# Reshaping a nanobody against 8-oxoguanine DNA glycosylase/AP lyase

The target, the DNA repair enzyme 8-oxoguanine DNA glycosylase/AP lyase: MKKIEDLLKLYEDKKEEIKERLLEFKKMINESNEIIFAELAFCLCTPQTKATTAWEAIKKLMNNGLLYRGSEEEIIPFLKGVRFEKNKAKYIVEARKKFTVDGKIQIKEFLLSFIDPLELREWLVKNVKGIGMKEAGHFIRNMGLSNNQLAILDVHILKNLKEFGIIEKIPKSLTKKEYLKIEDRMREFSKKIGIPLDELDLLLWSKETGFIFK

The starting nanobody: EVQLVESGGGVVQPGGSLRLSCAASGFTSDIVVMYWYRQAAGIERELIASIYRNGNILYVDSVKGRFTISRDNSENTMYLQMNSLRAEDTGLYYCTARKRLTVGGLLYLSPLYWGQGTLVTVSS

Here is the predicted structure of the unmutated complex.
């Protein structure tokens, strides 16, 4: 199919940059627990909020220490511009408590205790308030733990899946059951065209945005 | 409830090699990570290597390429192969472990279990 041929040509053009980005993600688990927790907090802030706005807010909270020690009330002013900032401050503080062992954030140890990325995603969705299937998958991929098993079904990915005929329509919201079905179809497409799922995600994102960053 | 016993420490010249062992006993089925820590005289214990149940292995920069952590799945034994030893590697080496526990559907991590340590001396 001509669309698939064009996608494969784009892959050849971009694949080295994509592989370099995935190697950067795989190195994230070597970072401190503080940096890794900041990545989770970022993912908590992205729903209905521009990624750049969310990241700038998290950077400020990292730099002043409030991400790690601040109350909800102390965090809220630094989330101005982040949609639903009161709830997201609460979710950050609750997540910080869940990952704290012996007075220290031990998020790395929790993440690495899972063998199966699908189980880790399910656990995050159930146990971290404010995180859905997409946000959990995004976080796991950014930690280099997705192992080509997870789809991150954002609006750009769903648009491409429709264009390639993998789904018939773009749903306004996804149930967990629908998410898993679309993920299975994307996984089969990945196998069919010979592009690993984590690479396919970044490729389709770059086709829509011109950037490898996600 | 988990006991950790290190062995294999000793005196070695710079550039030499040693292999440390850590035998885990007791209720070991829920151990999800084992670590090697070391402590030089007058400073705090430092994490140097980690081996996780999911297969991930992490090293600090000062030992990367020289030390290899491994595990014998059939014997509940962790190893640290130390090559190209330097004077600054001298210290007490501790085996540690952490369990993942489920109580009432909630997951949490145990405090660290500690061995008593094995002494490594690298002397010129």
């Amino acid at each position: 199919m001509k669309k698939i041929e064009d996608l494969l040509k784009l892959y050849e053009d971009k694949k080295e940059e994509i592989k370099e980005r995935l190697l950067e993600f795989k190195k994230m688990i070597n970072e401190s627990n503080e940096i890794i927790f900041a990545e989770l907090a970022f993912c908590l802030c992205t729903p209905q909020t521009k990624a750049t706005t969310a990241w700038e807010a998290i950077k400020k909270l990292m730099n002043n220490g409030l991400l790690y020690r601040g109350s909800e009330e102390e965090i809220i002013p630094f989330l101005k511009g982040v949609r639903f900032e009161k709830n997201k401050a609460k979710y950050i503080v609750e997540a910080r408590k869940k990952f704290t062992v012996d007075g220290k954030i031990q998020i790395k140890e929790f993440l690495l205790s899972f063998i199966d990325p699908l189980e880790l995603r399910e656990w995050l969705v159930k146990n971290v308030k404010g995180i859905g299937m997409k946000e959990a998958g995004h976080f796991i991929r950014n930690m280099g733990l997705s192992n080509n098993q997870l789809a991150i079904l954002d609006v750009h990915i769903l648009k491409n899946l429709k264009e390639f005929g993998i789904i018939e329509k773009i749903p306004k919201s996804l149930t967990k059951k629908e998410y898993l079905k679309i993920e299975d179809r994307m996984r089969e497409f990945s196998k069919k065209i010979g592009i690993p799922l984590d690479e396919l995600d970044l490729l389709l994102w770059s086709k829509e945005t011109g950037f490898i960053f996600k | 409830e988990v006991q950790l016993v290190e062995s294999g420490g000793g005196v070695v010249q710079p550039g030499g090699s040693l292999r440390l062992s850590c035998a885990a006993s007791g209720f070991t089925s829920d151990i999800v990570v084992m670590y090697w820590y070391r402590q030089a005289a007058g400073i705090e214990r430092e994490l140097i290597a980690s081996i996780y149940r999911n297969g991930n292995i992490l090293y600090v920069d000062s030992v990367k390429g020289r030390f290899t952590i491994s595990r014998d799945n059939s014997e509940n034994t962790m190893y640290l192969q130390m090559n190209s030893l330097r004077a600054e590697d001298t210290g007490l080496y501790y085996c540690t472990a952490r369990k993942r526990l489920t109580v009432g559907g909630l997951l949490y991590l145990s405090p660290l279990y500690w061995g008593q340590g094995t002494l490594v001396t690298v002397s010129s």

The site centered on a helical stretch of the target, K108 to S113, and the loop residues F114 and I115 just beyond it. The nanobody's CDR1 and CDR2 loops lay along this stretch, while CDR3 reached target V101, F110 and W123.

All structures and effects on binding here were predicted by computer, not measured. Numbering is sequential along each chain.

## 1. Y108R

Y108 in CDR3 only grazed target F110. With arginine in its place, the nanobody was predicted to bind about as before, so the start remained the working design. The arginine also just brushed F110, suggesting that neither side chain contributed much in this setting.

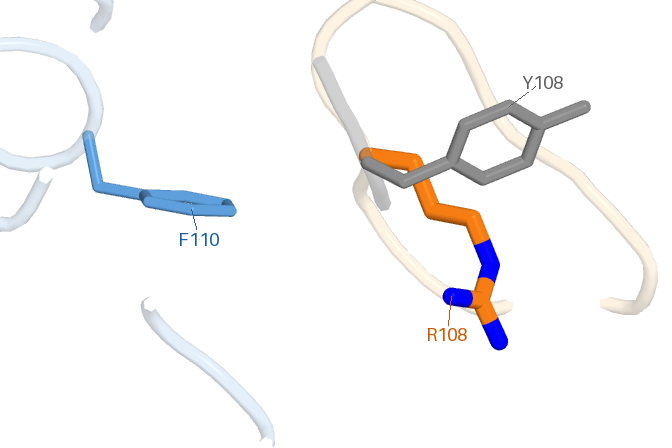
Y108R beside target F110, with the old side chain gray, the new one orange and the target residue blue. Each close-up shows one of several predicted models, with close polar atoms joined by dashes; some don't hold up in repeat predictions, and the text doesn't count them.

## 2. L58M, R98Q and L106V

L58 in CDR2 rested against target K108. In CDR3, R98 skimmed target V101, D102, Q106 and E109, and L106 had no lasting contact. When the three swaps were modeled, the complex was stabilized, and this variant became the working design.

The flexible M58 reached target I29 as well as K108, Q98 hydrogen-bonded to target Q106, and V106 remained unengaged. Binder R53 also gained a hydrogen bond to the backbone of target S113. Added packing and polar pairing may both have helped, but this variant could not separate them.

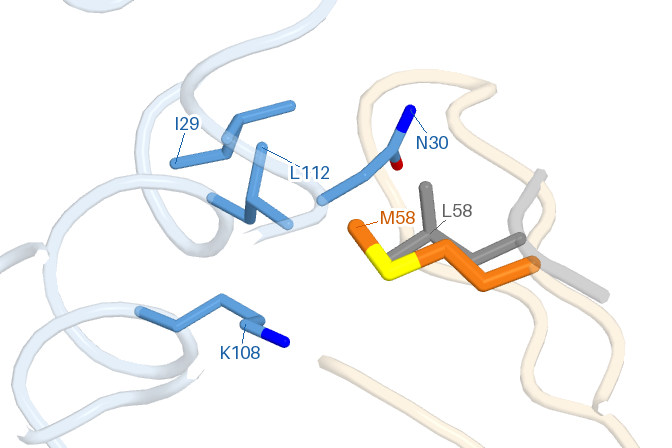
L58M with target I29, N30, K108 and L112.

## 3. P111R

P111 in CDR3 lightly touched target V101 and D102. Basically, P111R left predicted binding where it was, and it was not kept. The arginine touched the same pair just as lightly. Binder Y35 and R100 lost hydrogen bonds to target E109 and S113, and binder L109 slipped off target V101, at no apparent cost.

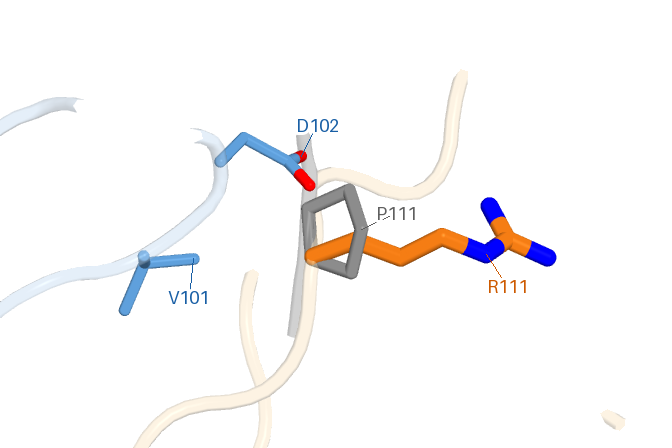
P111R near target V101 and D102.

## 4. N56I

N56 in CDR2 lay against target L112. Predicted binding after N56I was far weaker, and the swap was dropped. No reliable bound structure emerged. Isoleucine seems a natural partner for leucine, but this spot may need a small polar residue.

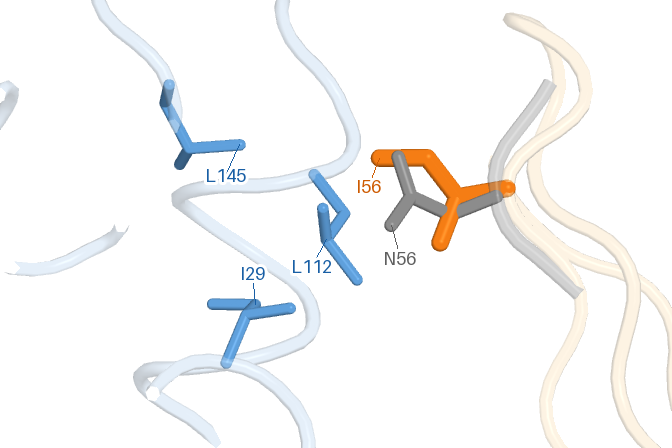
N56I laid onto the earlier pose, with target I29, L112 and L145.

## 5. N54F

N54 in CDR2 sat against target L112 and I115. Once phenylalanine replaced it, the nanobody was predicted to bind far more loosely, so asparagine stayed. The variant could not be placed with confidence. Despite the hydrophobic neighbors, a rigid ring may have been too bulky, and it offers no hydrogen bond to the nearby target backbone.

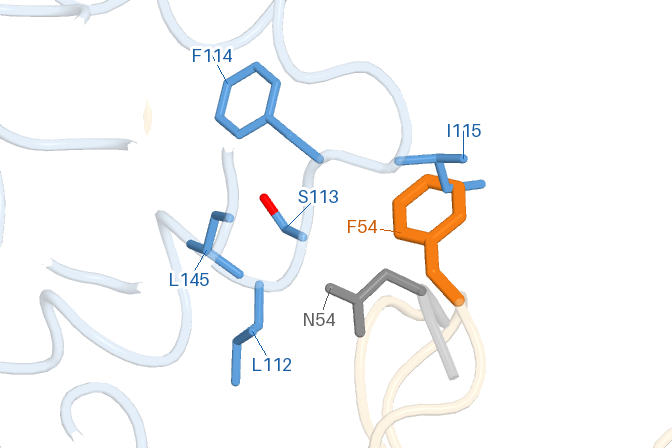
N54F laid onto the earlier pose, with target L112, S113, F114, I115 and L145.

## 6. N56M

This swap put an unbranched side chain where binder N56 met target L112. When it was modeled, the complex was greatly destabilized, and the variant was discarded. The binding position was again uncertain. Since methionine fared like isoleucine, added size or lost polarity seemed a likelier cause than branching.

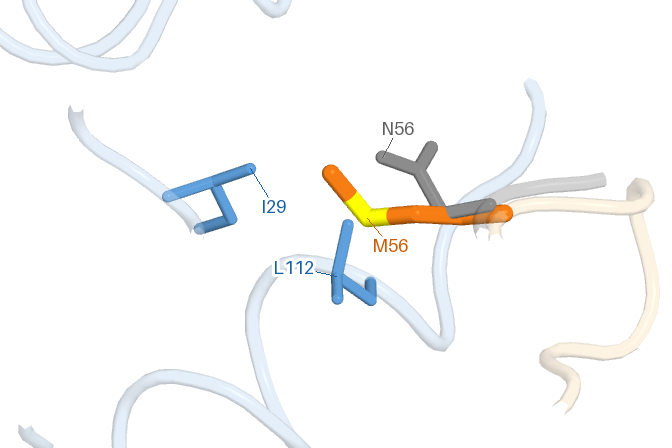
N56M laid onto the earlier pose, with target I29 and L112.

## 7. S110G

S110 in CDR3 made only glancing contact with target V101. Basically, S110G pushed predicted binding upward, and it joined the working design.

Glycine still just grazed V101, but contacts shifted elsewhere. The backbone of binder L107 gained a hydrogen bond to target W123, and binder N54 gained one to the backbone of target L112. Binder R100 traded its hydrogen bonds to target S113 for packing, and binder Y35 lost its bond to target E109. Glycine's backbone freedom probably let CDR3 settle differently.

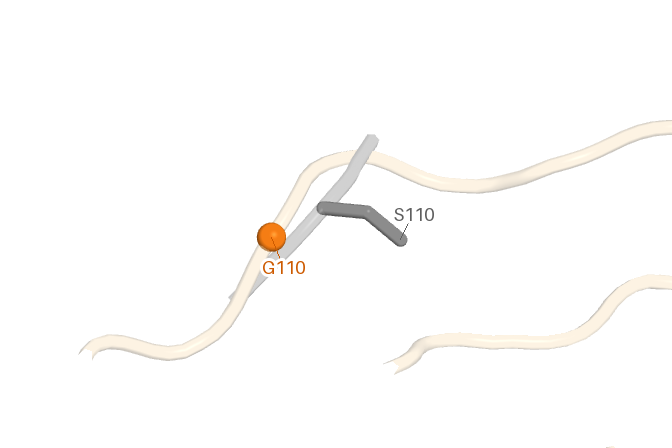
S110G, with no target residue close enough to draw.

## 8. L109F

L109 in CDR3 nestled among target V101, Q106, E109 and F110. Predicted binding after L109F was far weaker, so leucine stayed. No dependable pose was found. Phenylalanine is also hydrophobic, which suggests that size and shape mattered in this hollow.

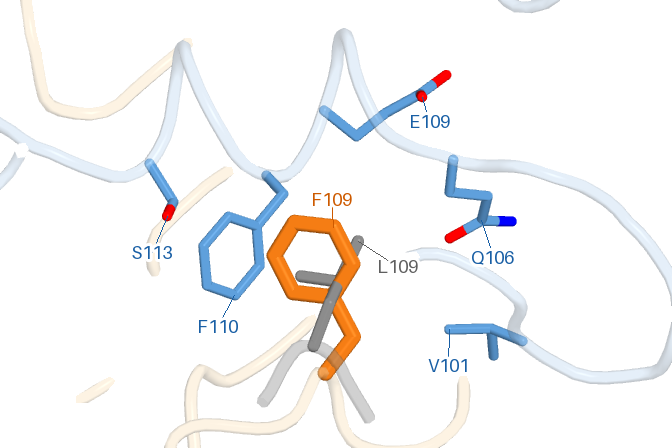
L109F among target V101, Q106, E109, F110 and S113.

## 9. R53V and N54Q

In CDR2, R53 leaned on target I115, while N54 touched target L112 and hydrogen-bonded to its backbone. Once both swaps were made, the nanobody was predicted to bind more tightly, and both were carried forward.

V53 packed against target S113 and I115. Q54 still touched target L112 but now bonded to the backbone of target F114. A compact hydrophobic residue and a longer amide plausibly suited this end of the helix, though neither was tested alone.

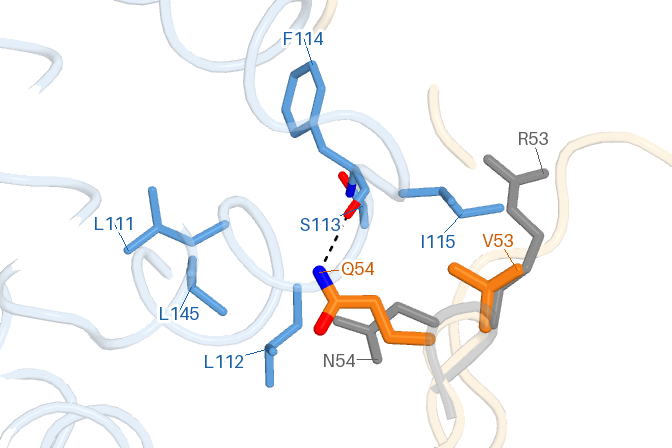
R53V and N54Q with target L111 through I115 and L145.

## 10. Q98R

Binder Q98 hydrogen-bonded to target Q106, and this swap restored the original arginine. When it was modeled, the complex was greatly destabilized, so glutamine stayed.

Binder R98 and R100 formed salt bridges with target D102 and E119, respectively. However, the bond to target Q106 vanished, as did binder L109's packing against that residue. Salt bridges on a surface compete with water and apparently could not make up the loss.

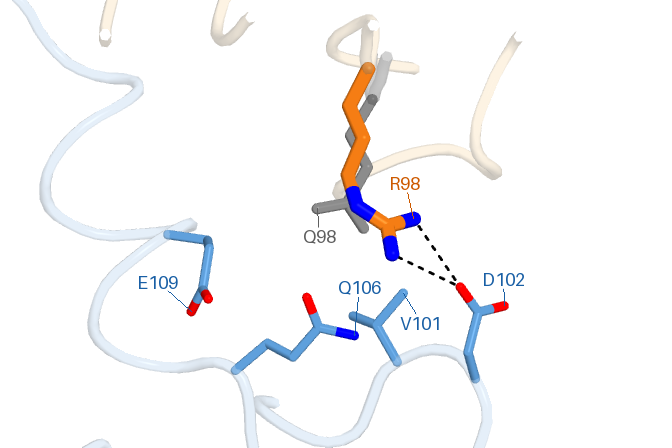
Q98R with target V101, D102, Q106 and E109.

## 11. Y35W, N56H and L109H

Y35 in CDR1 skimmed target Q106 and E109, binder N56 now only brushed target I29 and L112, and binder L109 filled its hollow. Basically, the trio pushed predicted binding sharply downward and was rejected. There was no trustworthy structure to inspect. Positions 56 and 109 had already proved sensitive, but any of the three could have contributed.

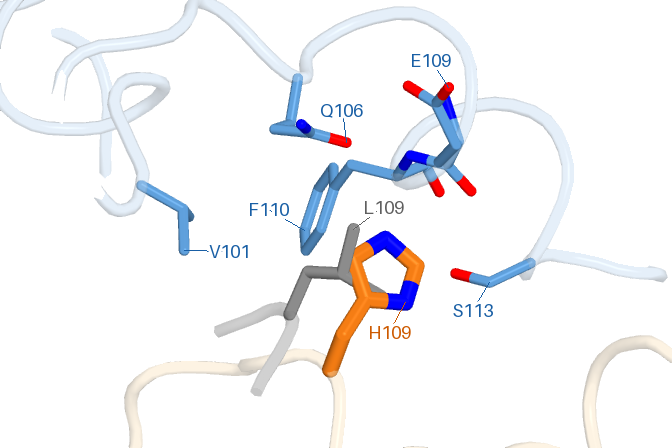
L109H among target V101, Q106, E109, F110 and S113.

## 12. Q98I

Isoleucine replaced the binder glutamine that bonded to target Q106. Predicted binding after Q98I was far weaker, and the working design stood.

I98 hardly reached target Q106, and binder L109 lost its packing on target V101 and Q106. Both arginine and isoleucine had now disturbed L109, suggesting that glutamine's hydrogen bond helped seat the leucine.

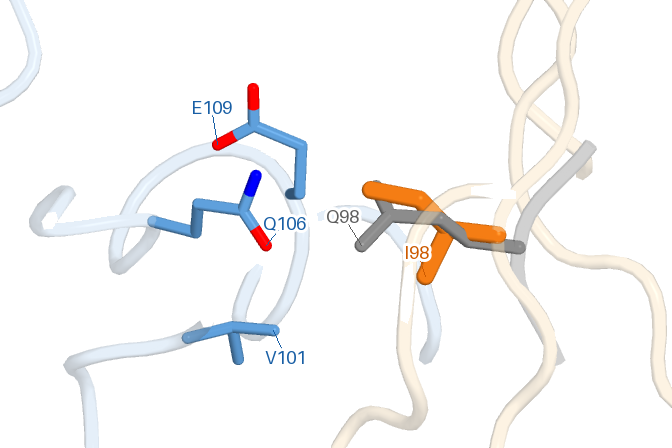
Q98I with target V101, Q106 and E109.

## 13. R100T and L109R

In CDR3, R100 rested on target S113, and L109 on target V101, Q106, E109 and F110. With both swapped, the nanobody was predicted to bind far more loosely, and neither change was kept. The pose was unresolved. Burying a charge beside valine and phenylalanine was probably costly, though R100T may have shared the blame.

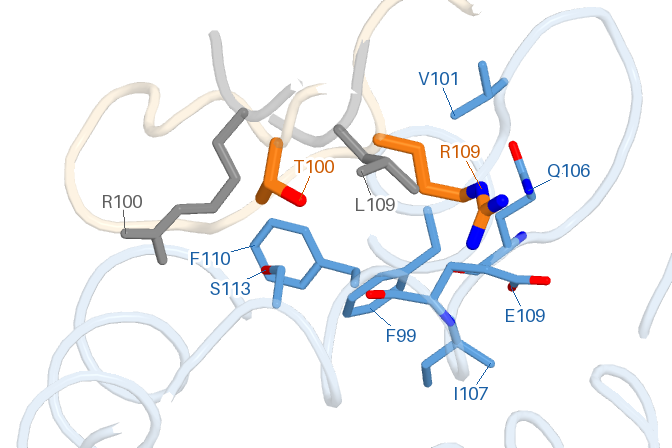
R100T and L109R laid onto the earlier pose, with target residues including V101, Q106, E109, F110 and S113.

## 14. Q54N, R100Q and L112A

Binder Q54 touched target L112 and bonded to the backbone of target F114, while binder R100 met target S113. The nanobody's own L112 grazed target Q106. When these swaps were modeled, the complex was greatly destabilized, and they were set aside. All three shortened a side chain, but without a reliable structure the cause remained unclear.

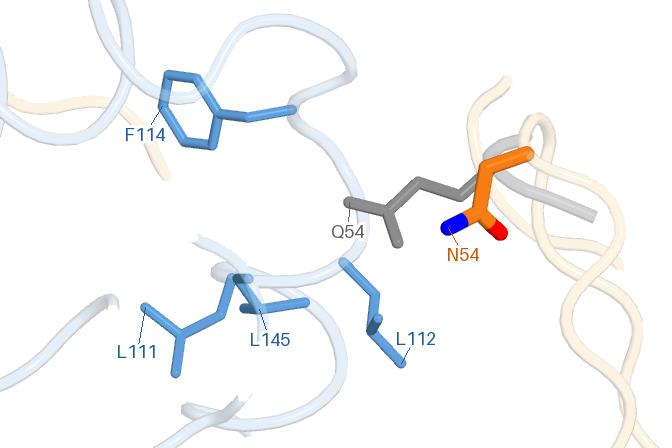
Q54N laid onto the earlier pose, with target L111, L112, F114 and L145.

## 15. T102Q

T102 in CDR3 had no consistent contact with the target. Basically, T102Q made little difference to predicted binding and was not adopted. Glutamine found no partner either, which probably explains the indifference.

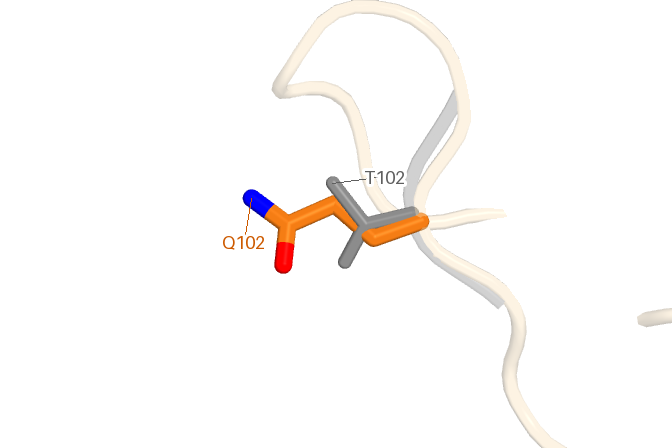
T102Q, with no target residue near enough to show.

## 16. N56W and M58L

In CDR2, N56 brushed target I29 and L112, and M58 lay on target K108. Predicted binding after the pair was far weaker, and both were dropped. No convincing pose emerged. The bulky tryptophan fit the pattern of losses at position 56, although the return to leucine could also have mattered.

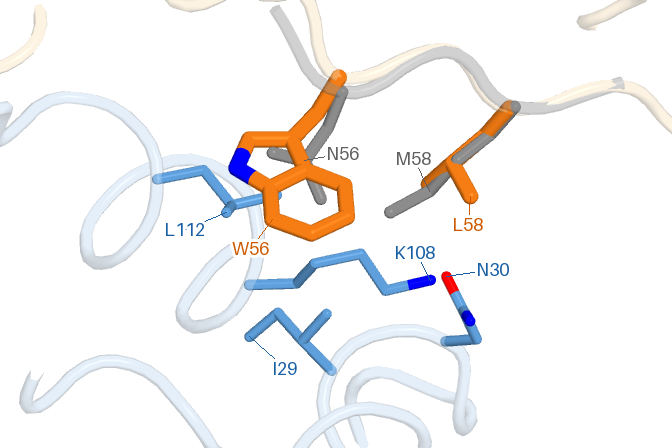
N56W and M58L laid onto the earlier pose, with target I29, N30, K108 and L112.

## 17. Y35L and R100F

Binder Y35 lightly touched target Q106 and E109, and binder R100 rested on target S113. Once both were replaced, the nanobody was predicted to bind far more loosely, so the working design was unchanged.

F100 spread across target F110, S113 and F114, but L35 had no stable contact and binder L109 lost its hold on target Q106. The extra aromatic packing may have come at the expense of the fit around Q106.

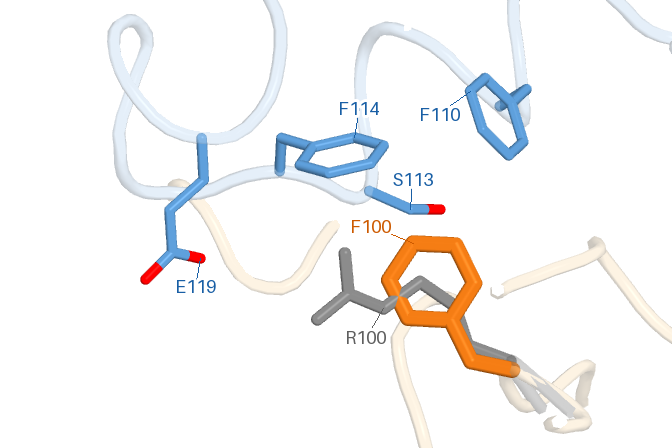
R100F with target F110, S113, F114 and E119.

## 18. Y108R

In the current working design, binder Y108 lay against target K98. When Y108R was modeled here, the complex was stabilized, and the swap was kept.

R108 packed on target K98 and hydrogen-bonded to the backbone of target K97, K98 and T100, a good use of arginine's several donors. Binder V106 gained packing on target W123, while binder L109 lost it on target F110. The same swap had been neutral at first, so the intervening changes had probably brought this backbone within reach.

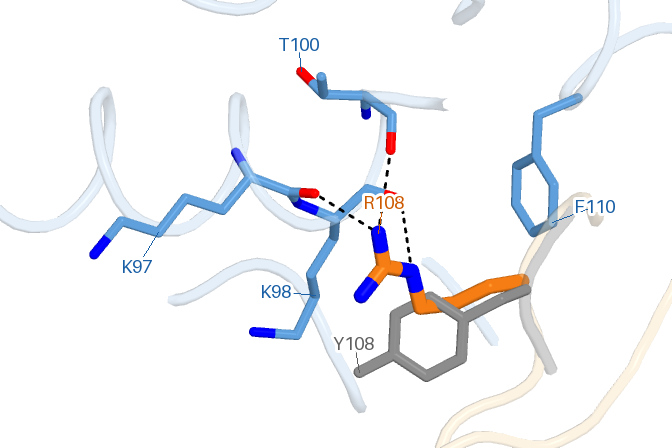
Y108R with target K97, K98, T100 and F110.

## What this target wants

The best design overall: EVQLVESGGGVVQPGGSLRLSCAASGFTSDIVVMYWYRQAAGIERELIASIYVQGNIMYVDSVKGRFTISRDNSENTMYLQMNSLRAEDTGLYYCTAQKRLTVGGVLRLGPLYWGQGTLVTVSS

It carried R53V, N54Q, L58M, R98Q, L106V, Y108R and S110G. Its predicted binding was far better than the start's, and its interface was modeled with confidence.

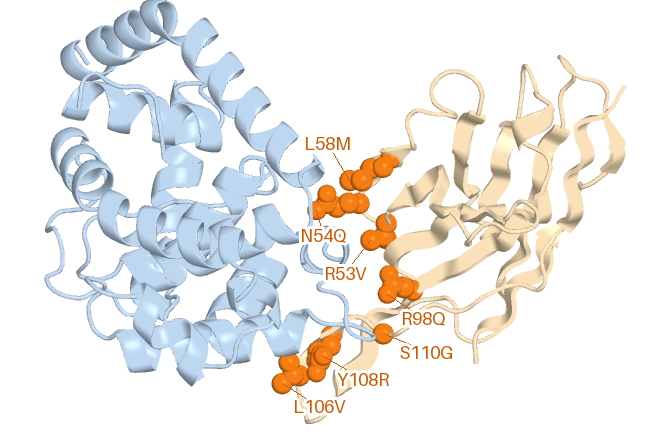
The final complex, with the target pale blue, the binder pale orange and the changed side chains as orange spheres.

In CDR3, the predictions favored glutamine at 98 to bond with target Q106, and leucine at 109 to fit against target V101, Q106 and E109. Binder L107 covered target F114 and W123. A flexible glycine was preferred at 110, and with the other swaps in place, so was an arginine at 108 that reached the target backbone.

In CDR2, they favored a combination of compact valine at 53 beside target I115, an amide at 54 to bond with the target backbone, and methionine at 58 against target K108. Binder Y52 and the small, polar N56 packed on target L112.

The predictions argued against hydrophobic replacements at binder position 56, a bulky ring at 54 or 109, and arginine or isoleucine at 98. New salt bridges or aromatic packing did not rescue variants that lost contact with target Q106.